Side-chain preferences of a minibinder against an Imperialibacter glyoxalase

The target is a glyoxalase from Imperialibacter, and the sequence used may cover only one domain of it. The site is a surface formed by two helical segments, a loop containing several glycines and prolines, and a turn between two strands. The binder is a helical miniprotein of 90 residues. All structures here are computed, and the effect of each substitution is inferred from the predicted interface rather than measured.

Target sequence: MKHIFSILAASLIFCAGSFAQSAQKLPPLSFDHYALYVKDMNVSAKFYMKALGLKEMDCPIKDGRHRWFYLGNGQELHIIQGDNSKIQMEKNMHICLHTTDIKPYMKHLNEVGIPFESWQGKPGESNVRIDGASQIYIVDPDGYWVEINDANTK

Starting binder sequence: MSALDEFFEMAMRGASKEELRRFLDEHAEELGQYGKFAIKAALNNDMPAEVYPKLKELGRKADEAHKKNPNGTRELQHEQWRLIAEFSDQ

A model of the two together, with the target as the first chain:
């Protein structure tokens, strides 16, 4: 058990170290947060908490339009309320969230009656990508696509 | 009357959750997957009965749209979530 976690942690550290060792003149980048522009932030917040179990964090912006959630590893999801009527929703544009096992998410979504589908649009199913990762897709209250997958760290 | 119609009629008459879950288990093969999502939404989110007709129709329309086009259910999926979010006690 410990060797599996150590190998994964070492792989992550090696990948980060490899980018830093590329001798780039620019300092390295990492993912910080994803922001969603939504019609009703309270409806969206309920979705991400109920469907995905996300934990809300304190938001330093106090203008009544922002709710923030932890995604793990210091990364965040920011919900920002406003008029998103000009945004076109497209499944090829999606936030992707990693987990070690998608089966509990599939079971949970079935139980609460939140539809999910494969990439091909088969309801209640997952699919396996050509790289071996299992994945599912859900649609949030505004029509934004969210992928959940179990891809191993490559 | 479809199994989906019968489920929601039983629910509107005040059948117990145990009776409704038994009906679902016994009739699962007669239901499309989106009909089952609608039933689960009704059973497991304490939704008020006045939303049941809309929830049933969303599940029926999504199953029908899916038969024609696997991608044709997208608008119906997020409408169902809006009902869950709006009317459930959270």
């Amino acid at each position: 058990m410990k060797h599996i976690f150590s190998i994964l942690a070492a792989s992550l550290i090696f990948c980060a170290g490899s980018f830093a060792q590329s001798a780039q003149k620019l300092p390295p980048l990492s993912f910080d947060h994803y922001a969603l522009y939504v019609k009703d932030m309270n409806v969206s917040a309920k979705f991400y908490m109920k469907a995905l179990g996300l934990k809300e964090m304190d938001c330093p912006i106090k203008d009544g339009r922002h709710r923030w959630f932890y995604l793990g590893n210091g990364q965040e999801l920011h919900i920002i309320q406003g008029d998103n009527s000009k945004i076109q929703m497209e499944k090829n544009m999606h936030i992707c969230l990693h987990t070690t096992d998608i089966k509990p998410y599939m079971k949970h979504l079935n139980e609460v009656g939140i539809p999910f589908e494969s990439w091909q649009g088969k309801p209640g199913e997952s699919n396996v990508r050509i790289d071996g990762a299992s994945q599912i897709y859900i649609v949030d209250p505004d029509g934004y696509w969210v992928e959940i997958n179990d891809a191993n760290t490559k | 009357m479809s199994a989906l119609d019968e489920f929601f009629e039983m629910a509107m008459r005040g059948a117990s959750k145990e009776e409704l879950r038994r009906f679902l288990d016994e009739h699962a093969e007669e239901l499309g997957q989106y009909g089952k999502f609608a039933i689960k939404a009704a059973l497991n989110n304490d939704m008020p009965a006045e939303v049941y007709p809309k929830l049933k129709e969303l599940g029926r329309k999504a199953d029908e749209a899916h038969k024609k086009n696997p991608n044709g259910t997208r608008e119906l999926q997020h409408e169902q979530w809006r009902l869950i979010a709006e009317f459930s006690d959270q």

The starting design meets the target mainly through two helices. On binder helix 3, Gln33, Tyr34 and Phe37 lie along the target loop from Gly113 to Gly124, while Lys40 forms a salt bridge with target Glu111. Helix 5 crosses the target's turn at Pro141 and reaches the helix bearing Lys46, Phe47 and Lys50. Each round makes one substitution in the reference, the best design up to that point, which is initially the starting design.

Round 1 makes I84M on helix 5, and predicted binding is much stronger. Ile84 rests against target Lys50, whereas the methionine lies loosely beside Val112, Gly113 and Ile114. Binder His78 gains a hydrogen bond to the backbone of target Asp140, and binder Arg82 is no longer near the like charge of target Lys39. Since the methionine itself makes little contact, the benefit may come from a flexible, unbranched side chain letting the helix settle. I84M is carried forward.

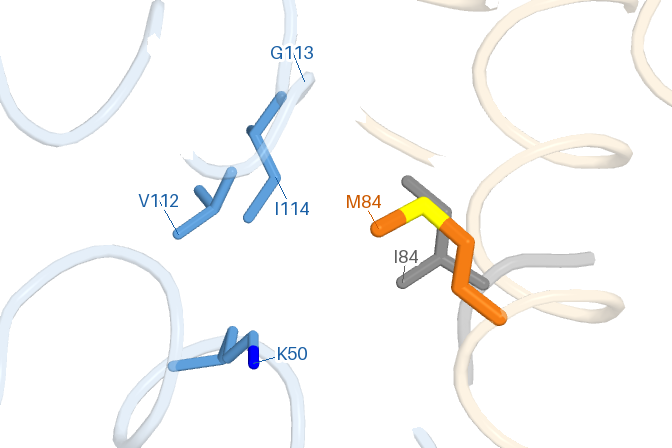
I84M beside target Lys50, Val112, Gly113 and Ile114, with the old side chain in gray, the new one in orange and target residues in blue. These views use one predicted model apiece and draw its polar contacts as dashes; some don't hold up in repeat predictions, and the text doesn't count them.

In round 2, A85W at the next position underperforms the reference in silico by a wide margin. The backbone hydrogen bond to target Lys46 remains, and the indole adds packing against Val43 and Lys46. However, binder His78 loses its hydrogen bond to target Asp140 and its contact with Pro141, and binder Trp81 loses a hydrogen bond to the backbone of target Val43. The large ring seems to fit only at its neighbours' expense, and Ala85 stays.

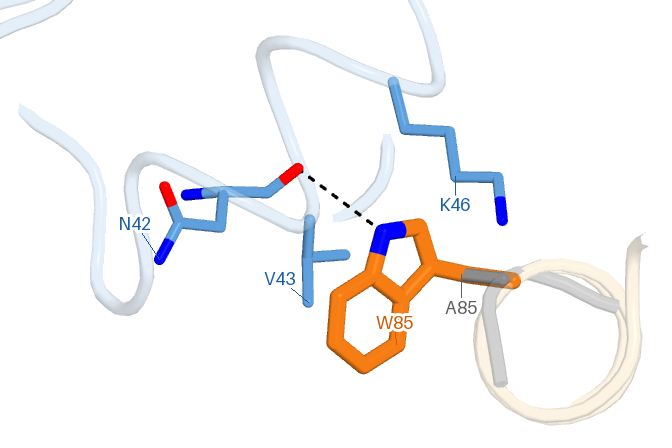
A85W with target Asn42, Val43 and Lys46.

Round 3 tries Q77S, also on helix 5, and gives much weaker predicted binding. Gln77 lies against target Pro115, but the serine only grazes Asp140 and Pro141. The binder shifts, pulling its Tyr34 off target Pro123 and its Phe37 off Asn110 and Phe116. Serine is polar and a poor helix former, so it may be ill suited to a helical position facing a proline ring. The substitution is dropped.

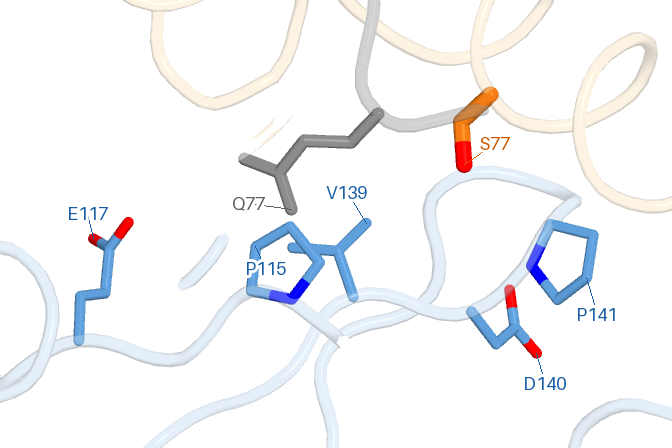
Q77S with target Pro115, Glu117, Val139, Asp140 and Pro141.

With Y34L on helix 3, in round 4, predicted binding is far weaker. Tyr34 spans target Pro115 and Pro123, a favorable arrangement because aromatic faces stack well on proline rings. Leucine lacks that flat face, which plausibly accounts for the loss, though the variant cannot be placed reliably enough to describe its contacts. The reference keeps Tyr34.

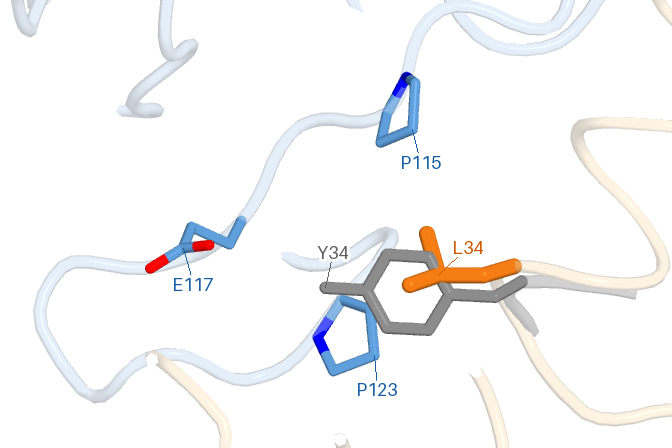
Y34L, with the variant overlaid on the earlier design's pose, near target Pro115, Glu117 and Pro123.

Round 5 introduces F37L one turn along, and the variant strongly underperforms in silico. Phe37 covers target Asn110 and the stretch from Gly113 to Phe116, while leucine only skims Val112, Gly113 and Ile114. The binder moves, and its Gln33 and Tyr34 both leave target Pro123. Hydrophobicity alone appears insufficient here, and the broad ring probably helps hold helix 3 in register. Phe37 is retained.

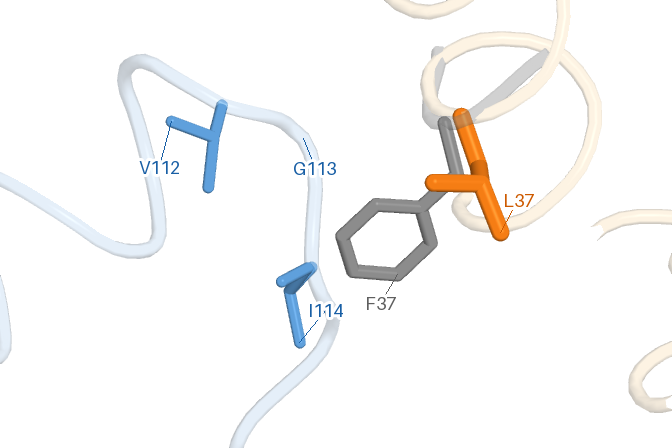
F37L, with the old binder overlaid on the new pose, near target Val112, Gly113 and Ile114.

A85R, in round 6, makes predicted binding much weaker. Ala85 forms a backbone hydrogen bond with target Lys46, but the arginine variant has no dependable docked arrangement to compare with it. Repulsion from target Lys46 and Lys50 is possible, although the poor showing of neutral tryptophan suggests that bulk is the shared problem. The reference is unchanged.

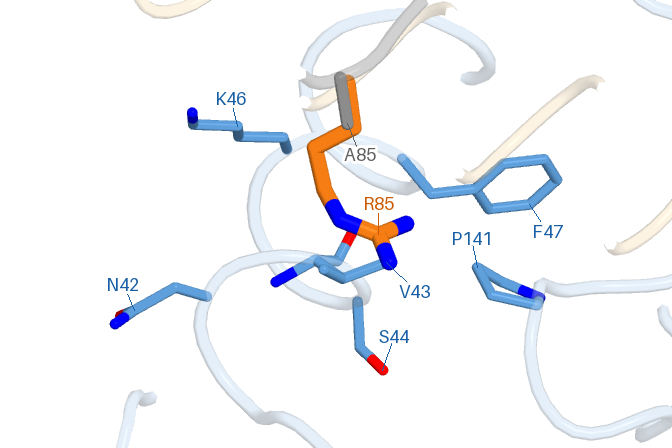
A85R, with the variant overlaid on the earlier design's pose, near target Val43, Lys46, Phe47 and Pro141.

Round 7 makes K40R on helix 3, which underperforms the reference in silico. Lys40 lies along target Asn110 and Glu111 and pairs with the glutamate's charge. The arginine instead settles on Val112 and Gly113 without that salt bridge, and in the shifted pose binder Tyr34 and Phe37 lose part of their packing. Positive charge alone does not preserve the interaction, perhaps because the longer, flat-ended arginine needs a different geometry. Lys40 stays.

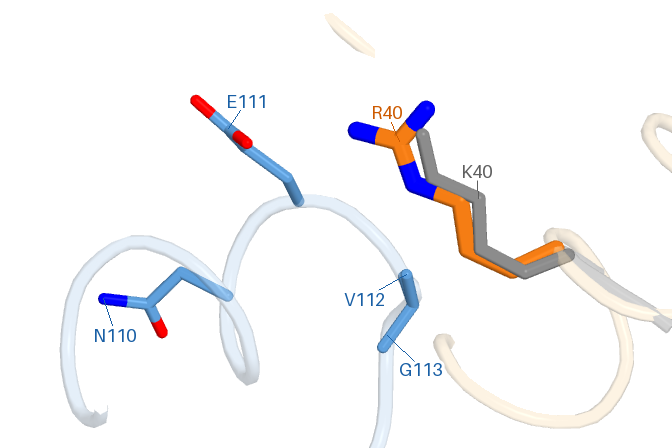
K40R, with the old binder overlaid on the new pose, near target Asn110, Glu111, Val112 and Gly113.

In round 8, W81G on helix 5 leaves predicted binding about the same. Trp81 contacts target Lys46, Phe47, Lys50, Ile114 and Pro141 and hydrogen bonds to the Val43 backbone, while glycine only brushes Phe47 and Pro141. Elsewhere, binder Phe37 reaches target Gly124, and binder Arg74 gains contact with Met89 and a hydrogen bond to the Gly143 backbone, though binder Lys40 and His78 give up some interactions. The tryptophan's extensive contacts may therefore be offset by the cost of accommodating it. The glycine is not adopted.

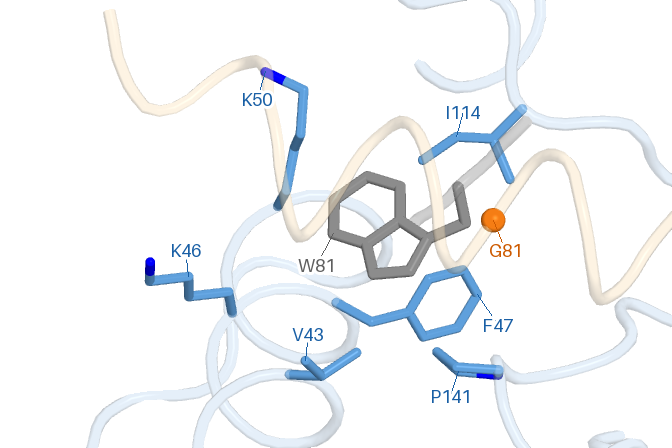
W81G with target Val43, Lys46, Phe47, Lys50, Ile114 and Pro141.

Round 9 places R74P near the start of helix 5, and predicted binding becomes far weaker. Arg74 lies against target Trp145, whereas proline makes only glancing contact with Pro141, Asp142 and Gly143. The pose changes, again costing binder Tyr34 and Phe37 some of their hold on the target loop. Both the loss of the long side chain and proline's constraint on the backbone could contribute, and this round cannot separate them. Arg74 is kept.

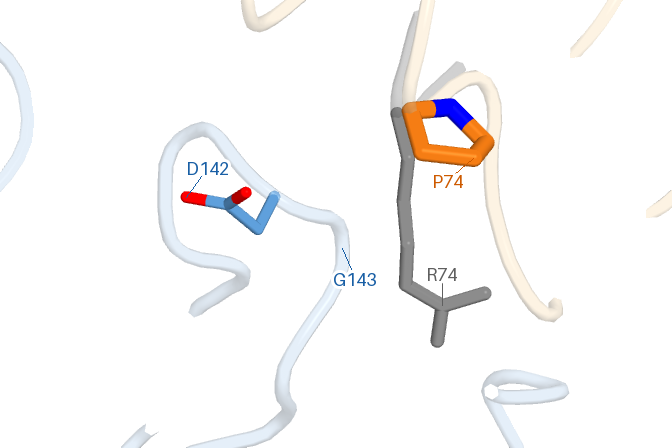
R74P, with the old binder overlaid on the new pose, near target Asp142 and Gly143.

F37Y, the substitution in round 10, underperforms heavily in silico. The tyrosine keeps the phenylalanine's contacts with target Gly113, Ile114 and Pro115 and adds a hydrogen bond to the Gly124 backbone, but it loses Asn110 and Phe116. Binder Lys40 also leaves target Asn110. Making room for the hydroxyl probably spoils the seating of the ring by more than the hydrogen bond repays. The variant is set aside.

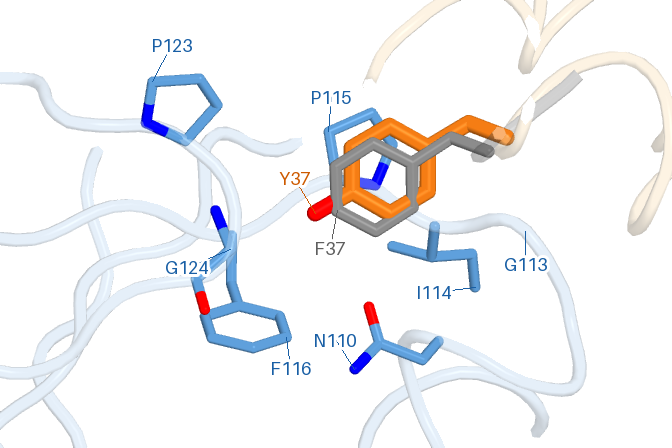
F37Y with target Asn110, Gly113, Ile114, Pro115, Phe116 and Gly124.

Round 11 tests F37D, and predicted binding is much weaker than for the reference. Of the target patch that phenylalanine covers, aspartate retains only Gly113 and Pro115. Target Glu111 also loses its salt bridge with binder Lys40 and a hydrogen bond with binder Asn44. A short carboxylate is likely costly to bury against nonpolar groups and backbone carbonyls. Together with leucine and tyrosine, this points to a need for an unsubstituted aromatic ring, and Phe37 remains.

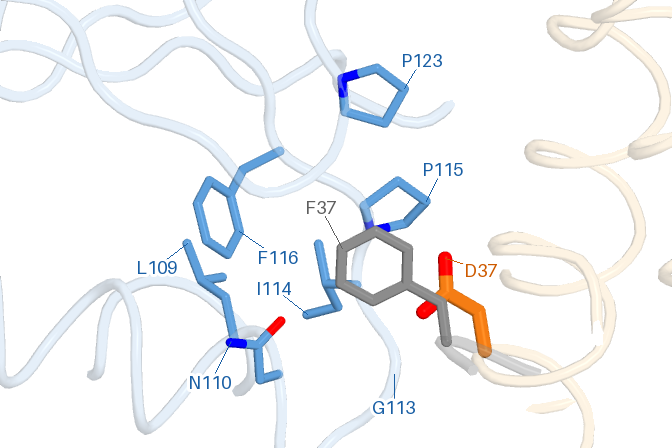
F37D with target Asn110, Gly113, Ile114, Pro115 and Phe116.

In round 12, W81A outperforms the reference in silico. The broad footprint of the indole gives way to a methyl group tucked against target Phe47, Asp140 and Pro141. The surrounding changes echo those seen with glycine: binder Phe37 gains target Gly124, and binder Arg74 gains Met89 and the Gly143 backbone, while binder Lys40 loses packing and His78 loses its hydrogen bond to target Asp140. Both small residues seem to allow this seating, but alanine also supplies packing and favors a helix, which may explain its advantage. W81A joins I84M in the reference.

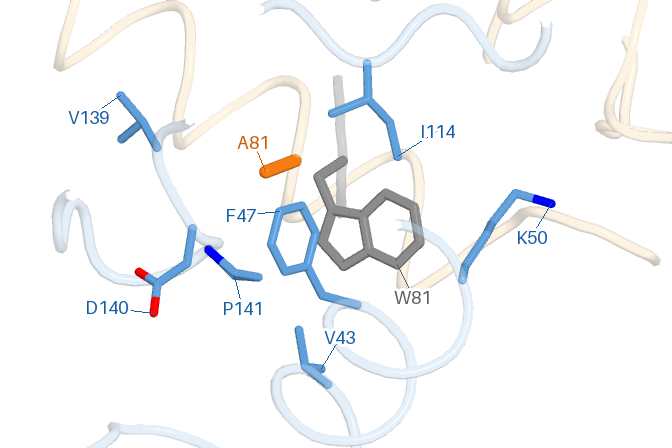
W81A with target Val43, Phe47, Lys50, Ile114, Asp140 and Pro141.

Round 13 makes H78A on helix 5, and predicted binding is stronger. In the reference, His78 lies over target Pro141, Asp142 and Gly143 and hydrogen bonds to the Pro141 backbone. Alanine has only faint contact with that turn, so the contacts do not explain the gain. Better helix propensity or no longer having to desolvate an imidazole are possibilities. H78A is carried forward.

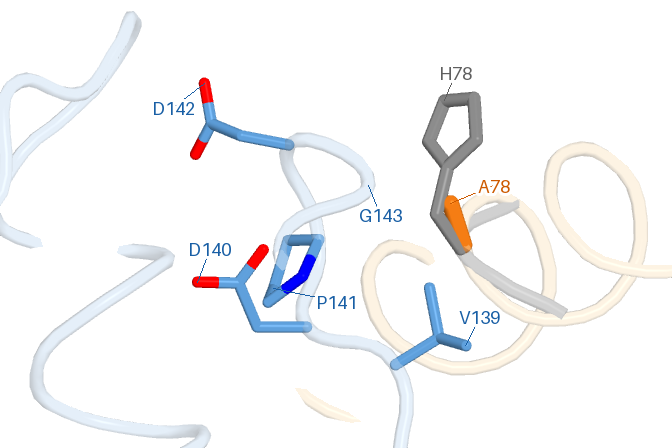
H78A beside the target segment from Val139 to Gly143.

With N71H, in the loop before helix 5, round 14 performs on a par with the reference in silico. Asn71 sits at the fringe of target Gln120 and Gly121, and histidine makes fuller contact with Gln120. Extra packing at this edge of the site appears to be worth little, and Asn71 stays.

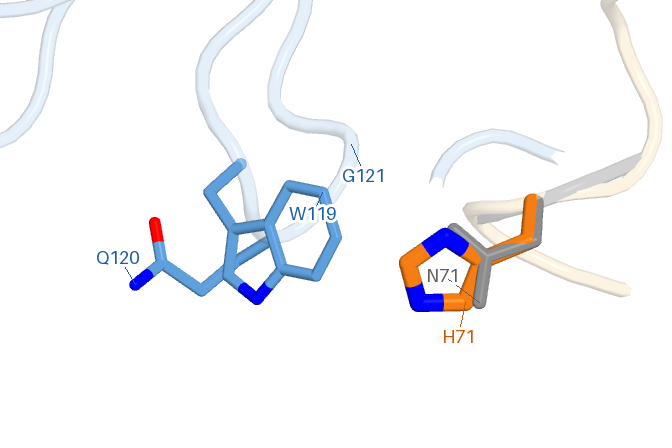
N71H with target Trp119, Gln120 and Gly121.

Round 15 tries A78M, and predicted binding is essentially unchanged. Where alanine hardly reaches the target, methionine restores packing against Pro141, Asp142 and Gly143, and binder Met84 gains contact with target Lys50 and Ile114. Because a long side chain is tolerated, histidine's drawback was probably its polarity, shape or helix propensity rather than size alone. The reference keeps Ala78.

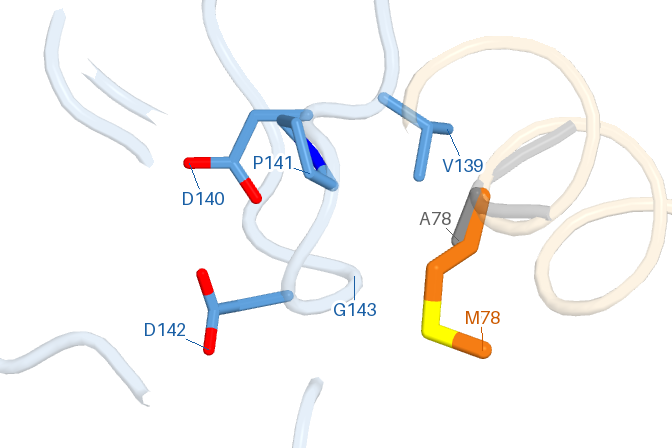
A78M beside the target segment from Val139 to Gly143.

In round 16, Q77A roughly matches the reference in silico. Gln77 now contacts target Pro115 and Val139 and hydrogen bonds to Glu117. Alanine keeps the packing without the hydrogen bond, which thus seems dispensable. Binder Met84 gains target Gly113 and Ile114, while binder Phe37 loses Gly124. The contrast with serine suggests that helix stability and nonpolar contact matter more than length, although the two were tried in different references. Gln77 is retained.

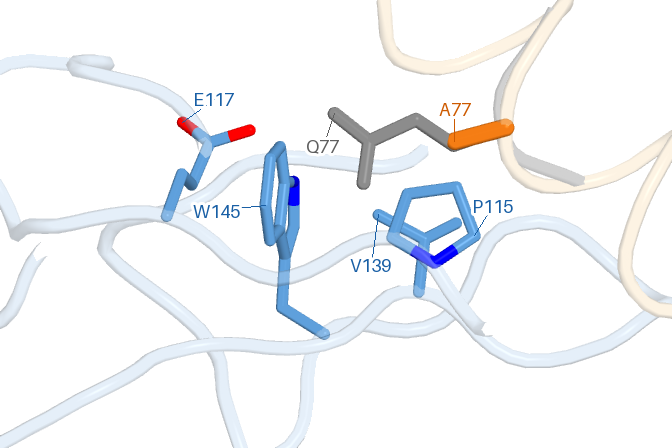
Q77A with target Pro115, Glu117, Val139 and Trp145.

The best design overall is H78A/W81A/I84M. Its predicted binding is much stronger than that of the starting design, and its interface is modelled with confidence.

Final binder sequence: MSALDEFFEMAMRGASKEELRRFLDEHAEELGQYGKFAIKAALNNDMPAEVYPKLKELGRKADEAHKKNPNGTRELQAEQARLMAEFSDQ

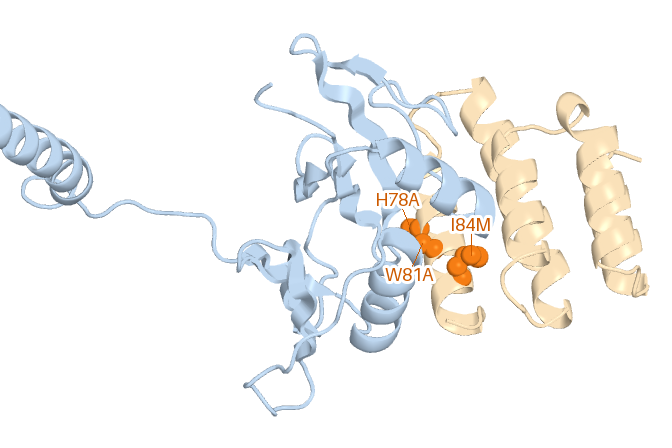
The whole final complex, with the target in pale blue, the binder in pale orange and the side chains of H78A/W81A/I84M as orange spheres.

The predictions favor a binder that meets the target's Gly113 to Gly124 loop with aromatic rings. On helix 3, that means phenylalanine at 37, where leucine, tyrosine and aspartate are all costly, and tyrosine rather than leucine at 34, across target Pro115 and Pro123. Lysine is preferred to arginine at 40, opposite target Glu111. Every variant whose pose shifts enough to draw Tyr34 off target Pro123 has weaker predicted binding, so that contact is worth watching.

On helix 5, the predictions favor helix-forming side chains that do not crowd the target: alanine at 81 and 85 against the surface of Val43, Phe47 and Pro141, alanine or methionine at 78, and methionine rather than isoleucine at 84. Arginine suits position 74 beside target Trp145, and glutamine or alanine serves at 77. They disfavor proline at 74, serine at 77 and bulky residues at 81 or 85, even where a large side chain appears to add contact.